# Nanobody substitutions against a head decoration protein from Elstera

Target sequence: MAKTLTQSAVALQIVHETDAKYCREEASLLRGHAYPAGLILGIVTEDGADKGKFGPHDPTATDGRAAVAAILIYRQYPDDTVPVSGPPVRVAVLRRGPASVTEGSLIRHPSIDTVAEKAAQDADLLATLGIRVLPQA

Starting nanobody, numbered sequentially along the chain: QVQLVESGGGLVQAEGSLRLSCLVSGDISNVQLLGWYRQAPGKQREFVARIMSLDVTRYADSVRGRFTISKDNSKKTLYLQMGSLQPEDTAVYYCRLIGRDDYWGQGTQVTVSS

Modelled complex:
């Protein structure tokens, strides 16, 4: 049985960033998800052990991750998967602007798949985080 | 602070219609998403419909074509028009607002009899 091989990028394409110490944060990830570079992240706001951790943005989630909160900068594993168990996973995220990223380097939730929905999400990234999405370079 | 109050639930026959309302009060700046979710007894809360920025809508596959989400900014009200209702639509329906924080209403019961 043949597999389709897809290699994710090693990093988000950040075009402009006024101050990396301000724009980037170290963050903890929810385990048991795939984390390609450029993945749009939400933050868990639901009380419990995972509150404050970041995971894949999911507009249908009920734990707080339906709001855009950050973008993952670097690939974590060769297959992008963070195992369900293990030590805390600490990563660099683009947490706020002023910053600009390329549209082609973003990984969105599969339900954000029309031009109109992508535009709505880009507006949210700018309004909420100060991160501008630039056309494909 | 934001408060969300749902209304319009009730008992309805299969193939019937209901319109749910969600009155929003408080500061609604920076809203990313307004939505409806539902929870049937013994099940997890599930997505029904949403309005995103730029008034972009999406529906769960199970309700597409039967339900319509809308809002009236002058009345600060989110609506869910539910048509062609079936017993499997029976649930508590919750209004949600995602902005600076994540807010939920207390829910309104919808019961669809066969």
């Amino acid at each position: 049985m043949a597999k389709t091989l897809t290699q994710s990028a090693v990093a988000l394409q950040i075009v402009h960033e006024t101050d990396a110490k301000y724009c980037r944060e170290e963050a903890s990830l929810l385990r048991g998800h795939a984390y390609p570079a450029g993945l749009i992240l939400g933050i868990v706001t639901e009380d419990g052990a995972d509150k404050g951790k970041f995971g894949p943005h999911d507009p249908t989630a009920t734990d707080g991750r339906a709001a855009v909160a950050a973008i993952l900068i670097y690939r974590q594993y060769p297959d992008d998967t963070v195992p369900v168990s293990g030590p805390p996973v600490r990563v660099a995220v683009l947490r706020r602007g002023p910053a600009s990223v390329t549209e082609g380097s973003l990984i969105r939730h599969p339900s954000i798949d029309t031009v109109a929905e992508k535009a709505a999400q880009d507006a949210d990234l700018l309004a909420t985080l100060g991160i501008r999405v630039l056309p494909q370079a | 602070q934001v408060q969300l109050v749902e209304s319009g639930g009730g008992l309805v026959q299969a193939e019937g219609s209901l319109r749910l309302s969600c009155l929003v009060s408080g500061d609604i700046s920076n809203v990313q998403l307004l939505g409806w979710y539902r929870q049937a007894p013994g099940k997890q809360r599930e997505f029904v419909a949403r309005i995103m920025s730029l008034d972009v809508t999406r529906y769960a596959d199970s309700v597409r074509g039967r339900f319509t989400i809308s809002k009236d900014n002058s009345k600060k009200t989110l609506y869910l028009q539910m048509g062609s209702l079936q017993p499997e639509d029976t649930a508590v329906y919750y209004c949600r607002l995602i902005g600076r924080d994540d807010y939920w209403g207390q829910g309104t019961q919808v019961t669809v009899s066969s």

All structures and binding outcomes below were predicted by computation rather than measured.

## 1. L54T

L54, in the binder's CDR2, rested against target helix residues A119 and A120. Substituting threonine was computed to be unfavorable, and the starting design remained the current lead. T54 reached only A120, which binder S53 no longer touched. A shorter, more polar side chain probably covered these alanines less well.

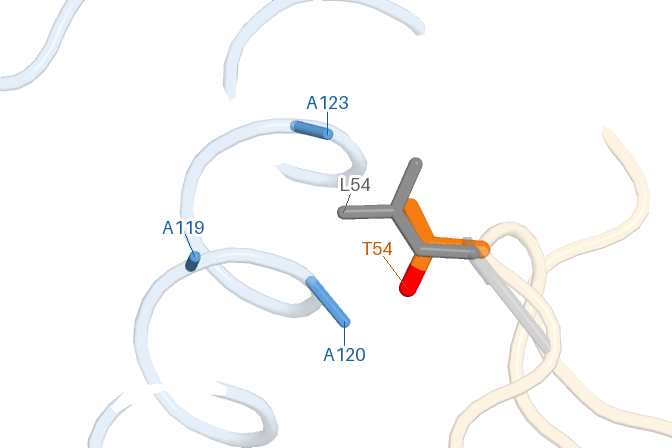
L54T beside target A119, A120 and A123, with the old side chain gray, the new one orange and target residues blue. Each close-up shows one of several predicted models, with close polar atoms joined by dashes; only those that persist from model to model count as bonds in the text.

## 2. R58S

In CDR2, R58 formed salt bridges with target D113 and E117 and a hydrogen bond to the backbone of S111. With serine, the modelled interface was essentially unchanged in quality, and the current lead stood. S58 made only a hydrogen bond to E117, suggesting that arginine's exposed charge pairs contributed little net benefit.

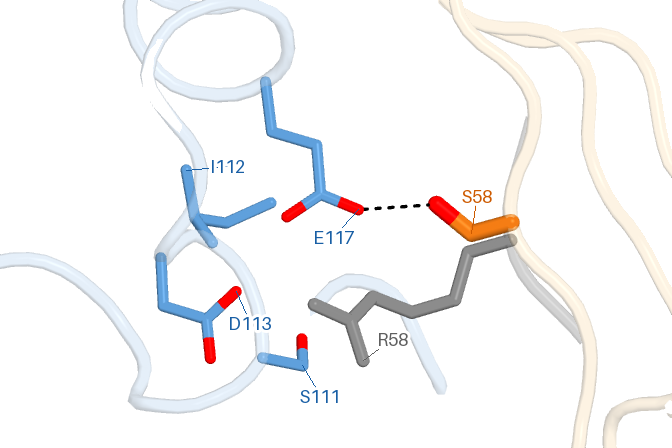
R58S with target S111, I112, D113 and E117.

## 3. S53A and R58H

This variant altered R58 together with CDR2 residue S53, which touched target A120 and hydrogen-bonded to D124. The pair was computed to be roughly neutral and was not kept. A53 retained only the A120 contact, H58 merely grazed target S111 and E117, and binder R50 lost its salt bridge to E117. These polar interactions appeared dispensable.

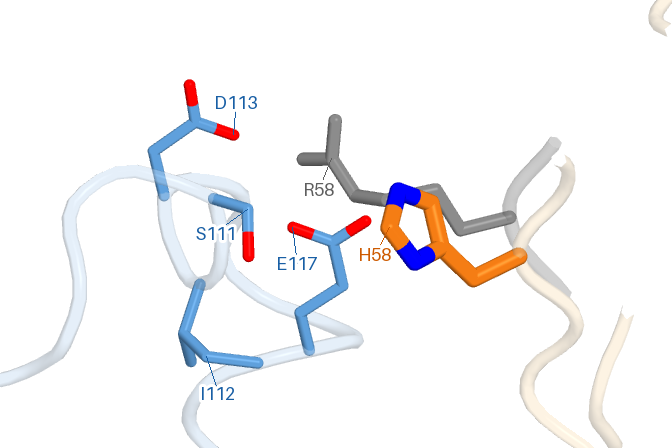
R58H with target S111, I112, D113 and E117.

## 4. Q32K and M52I

Q32 in CDR1 lay against target A67 and D124 and hydrogen-bonded to the V68 backbone, while M52 in CDR2 touched target I112 and A120. The modelled interface deteriorated sharply, and the variant was discarded. No reliable binding arrangement emerged, so neither substitution could be singled out.

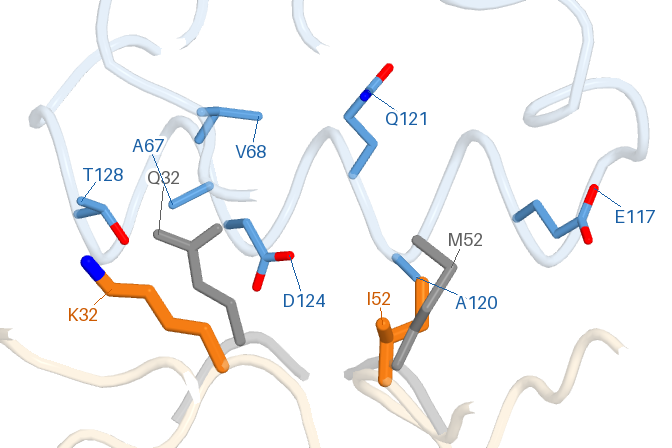
Q32K and M52I, overlaid on the earlier design's pose, with target A67, V68, E117, A120, Q121, D124 and T128.

## 5. Q32D

Here aspartate alone replaced Q32, the binder's contact with target A67, V68 and D124. The substitution was computed to be strongly unfavorable and was dropped. The nanobody could not be placed with confidence. Plausibly, the shorter acidic side chain was repelled by D124 and could not donate a hydrogen bond to the V68 backbone.

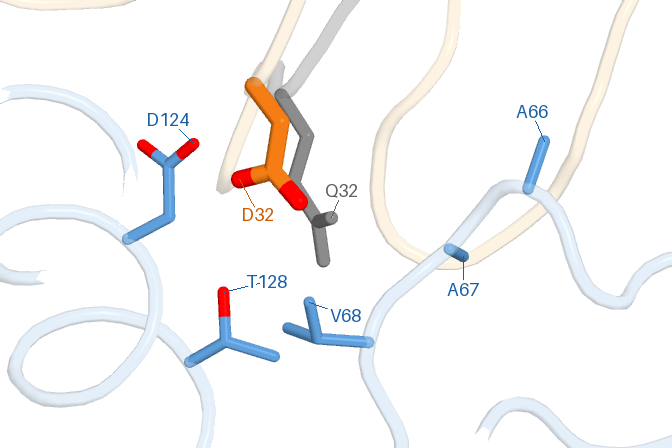
Q32D with target A66, A67, V68, D124 and T128.

## 6. L54W and D102N

Binder L54 covered target A119 and A120, whereas D102 in CDR3 only brushed target T45, T62 and G64. Substituting both made the modelled interface deteriorate greatly, and the current lead was retained. The complex was too uncertain to assign contacts. Tryptophan may have been too bulky, but the lost charge at position 102 could also have mattered.

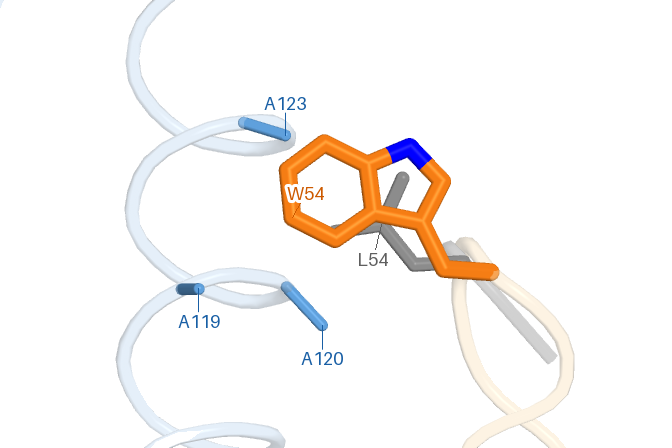
L54W with target A119, A120 and A123.

## 7. S53G and T57N

Within CDR2, S53 contacted target A120 and D124, and T57 had only marginal contact with target E117. This combination was computed to be highly unfavorable and was set aside. No dependable pose was found. Because alanine had been tolerated at position 53, altered loop conformation seemed a likelier cause than the missing hydroxyl.

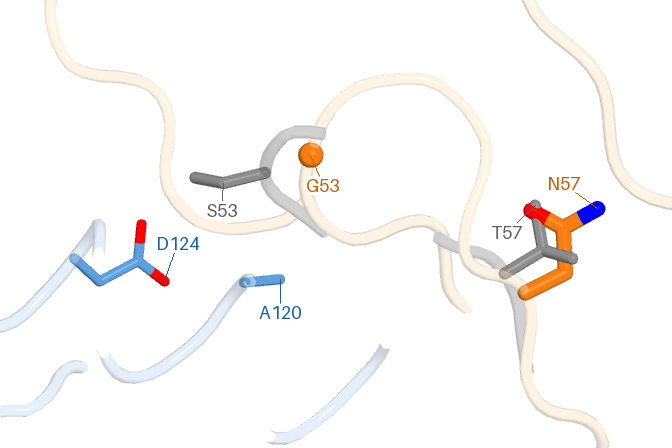
S53G and T57N with target A120 and D124.

## 8. L54I

Binder L54, lying on target A119 and A120, was exchanged for its isomer. The modelled interface deteriorated, so leucine stayed. I54 touched the same alanines, and the contacts therefore did not explain the result. Isoleucine and threonine both branch next to the backbone, a shape that may suit this position poorly.

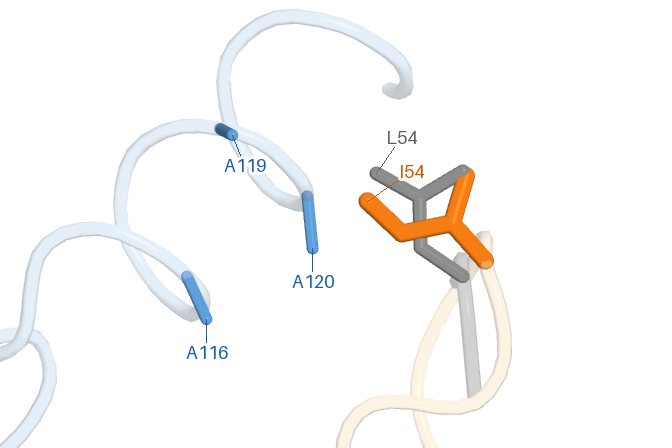
L54I with target A116, A119 and A120.

## 9. Q32S and R50D

Alongside Q32, which met target A67, V68 and D124, this variant changed CDR2 residue R50, which leaned on target P59 and paired with E117. The computed effect was severely unfavorable, and neither substitution was kept. No trustworthy complex formed in the model. Serine's short reach or an acid near E117 could each have been responsible.

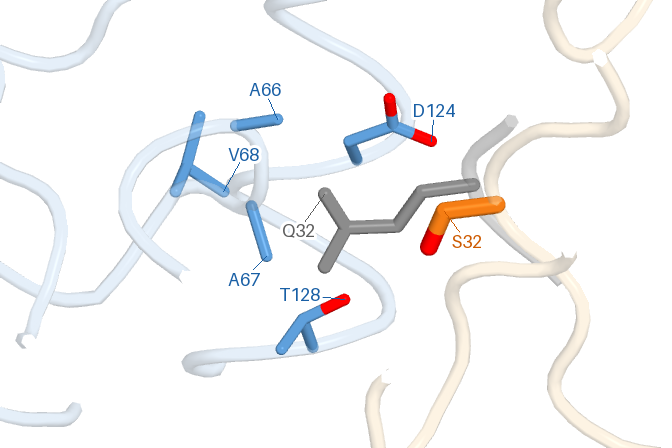
Q32S, overlaid on the earlier design's pose, with target A66, A67, V68, D124 and T128.

## 10. S53D and R58G

Binder S53 hydrogen-bonded to target D124, and R58 engaged target S111, D113 and E117. Replacing both was computed to be unfavorable, leaving the current lead in place. D53 sat against target A123 and D124, bringing like charges together, and G58 made no stable contact. Binder M52 also lost target I112, and R50 its salt bridge. Repulsion from D124 was a likely contributor, although it was not isolated.

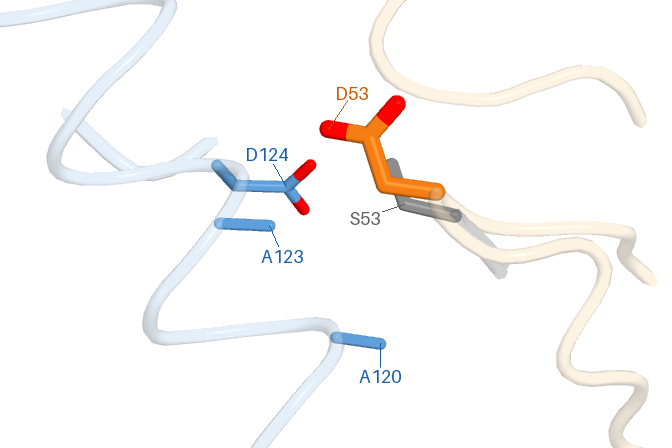
S53D with target A120, A123 and D124.

## 11. L33D and R50L

CDR1 residue L33 scarcely reached target P59, while binder R50 contacted both P59 and E117. A large deterioration of the modelled interface followed, and the variant was rejected. Its placement was unreliable. Adding an acid while removing a base may have been costly against an acidic target surface.

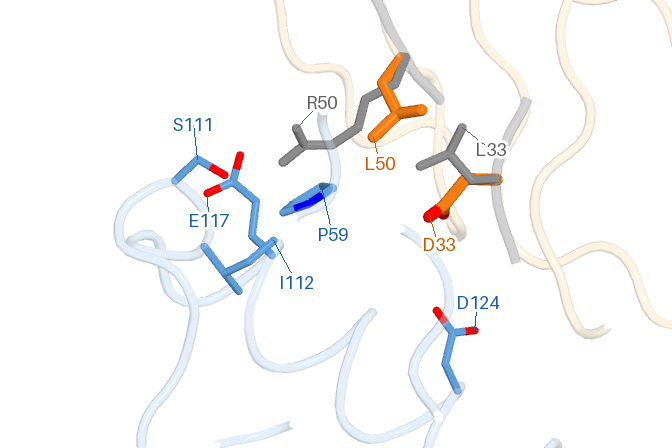
R50L and L33D, overlaid on the earlier design's pose, with target P59, S111, I112, E117 and D124.

## 12. V31I and L33Y

In CDR1, V31 had no consistent target contact and L33 only skimmed target P59. The modelled interface improved, and this variant became the current lead. I31 still made no stable contact, but Y33 touched target A66 and hydrogen-bonded to the P59 backbone. Binder Y37 switched its hydrogen bond from the P59 backbone to that of target A61, binder R96 gained one to the target T62 backbone, and R50 lost its salt bridge. Better seating on this target loop may have helped, though neither substitution could be credited alone.

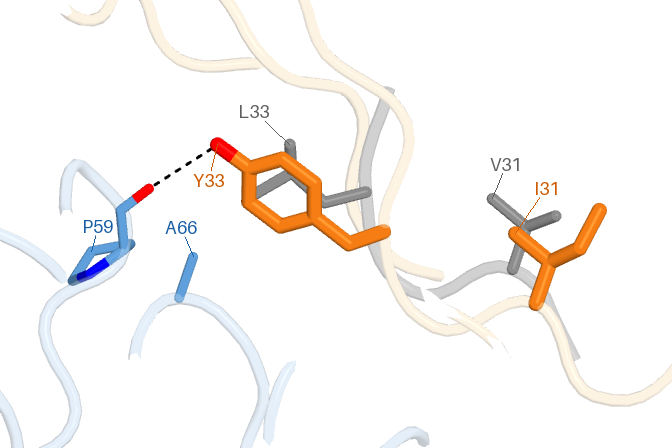
L33Y and V31I with target P59 and A66.

## 13. V56M and R58A

V56 in CDR2 nestled against target A116, E117 and A120, near the contacts of R58 with target S111, D113 and E117. The pair was computed to be very unfavorable and was not carried forward. No credible pose remained. Since serine had earlier been tolerated at position 58, crowding of the helix by methionine was the more plausible, though unproven, cause.

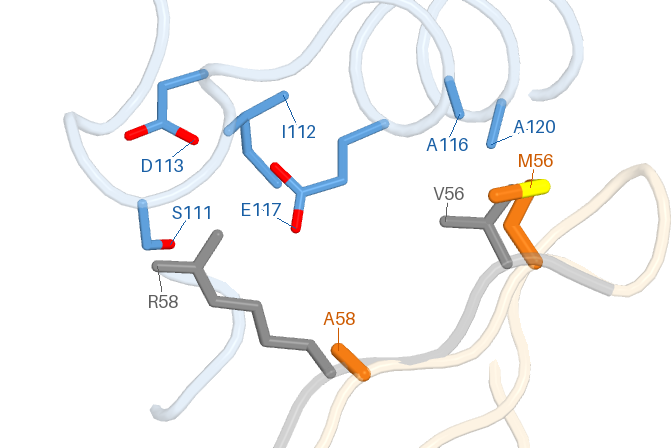
V56M and R58A with target S111, I112, D113, A116, E117 and A120.

## 14. Q32R and R58F

In the current lead, Q32 touched target A67, V68, D124 and T128, hydrogen-bonding to T128 and the V68 backbone. R58 still engaged target S111, D113 and E117. With both substituted, the modelled interface improved greatly, making this the current lead.

R32 kept the V68 backbone bond and lay along A67 and T128. F58 gave up the salt bridges and settled against target P59, S111, I112 and E117. Binder R50 gained a hydrogen bond to the target A66 backbone, while Y33 lost its bond to P59. The aromatic ring probably buried nonpolar surface that arginine had left open, but its share could not be separated from that of R32.

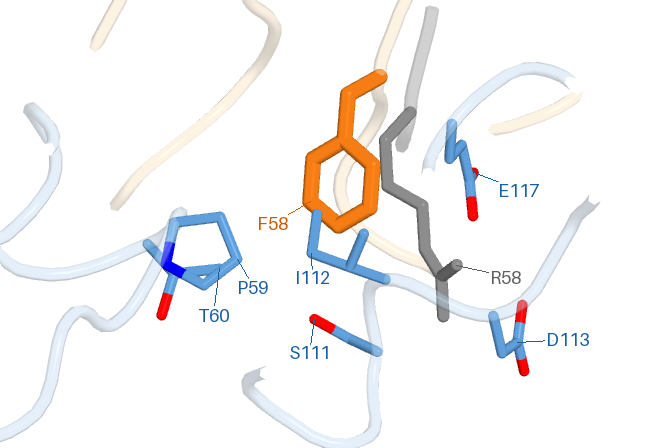
R58F with target P59, T60, S111, I112, D113 and E117.

## 15. Y33L

Binder Y33, now touching only target A66, was returned to leucine. The reversion was computed to be favorable and was kept. L33 held the A66 contact, while binder Y37 and I98 lost packing against target A61 and A67, respectively. The contacts did not explain the gain, although tyrosine's bulk may have become unhelpful once its hydrogen bond was gone.

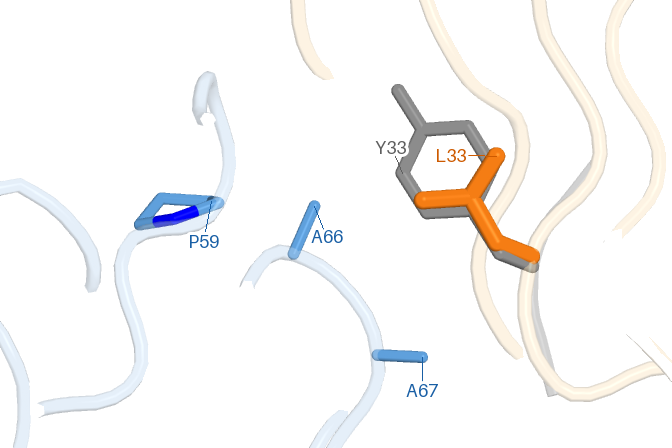
Y33L with target P59, A66 and A67.

## What the predictions favor

The best design carried V31I, Q32R and R58F. Its interface was confidently modelled and predicted to be far better than the starting one.

Final sequence: QVQLVESGGGLVQAEGSLRLSCLVSGDISNIRLLGWYRQAPGKQREFVARIMSLDVTFYADSVRGRFTISKDNSKKTLYLQMGSLQPEDTAVYYCRLIGRDDYWGQGTQVTVSS

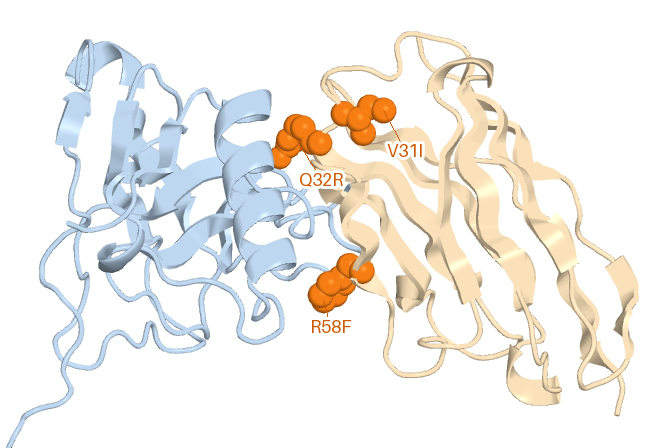
The final complex, with the target pale blue, the binder pale orange and side chains differing from the start as orange spheres.

Along the target's A116–D124 helix, the predictions favored moderately sized nonpolar side chains at binder M52, L54 and V56, with the small, uncharged S53 facing target D124. At binder position 58, they favored phenylalanine against target P59 and I112, in combination with R32, whose long side chain reached the target V68 backbone.

The target's P59–A66 loop was held by backbone hydrogen bonds from binder Y37, R50 and R96, with nonpolar contacts from L33 and F47. Binder D102 hydrogen-bonded to target T45. Salt bridges to target D113 and E117 appeared unnecessary.

The predictions argued against aspartate at binder position 32 and against threonine or isoleucine at 54. Evidence from paired substitutions also suggested, less firmly, avoiding acids at 33, 50 and 53, glycine at 53, and larger side chains at 54 and 56.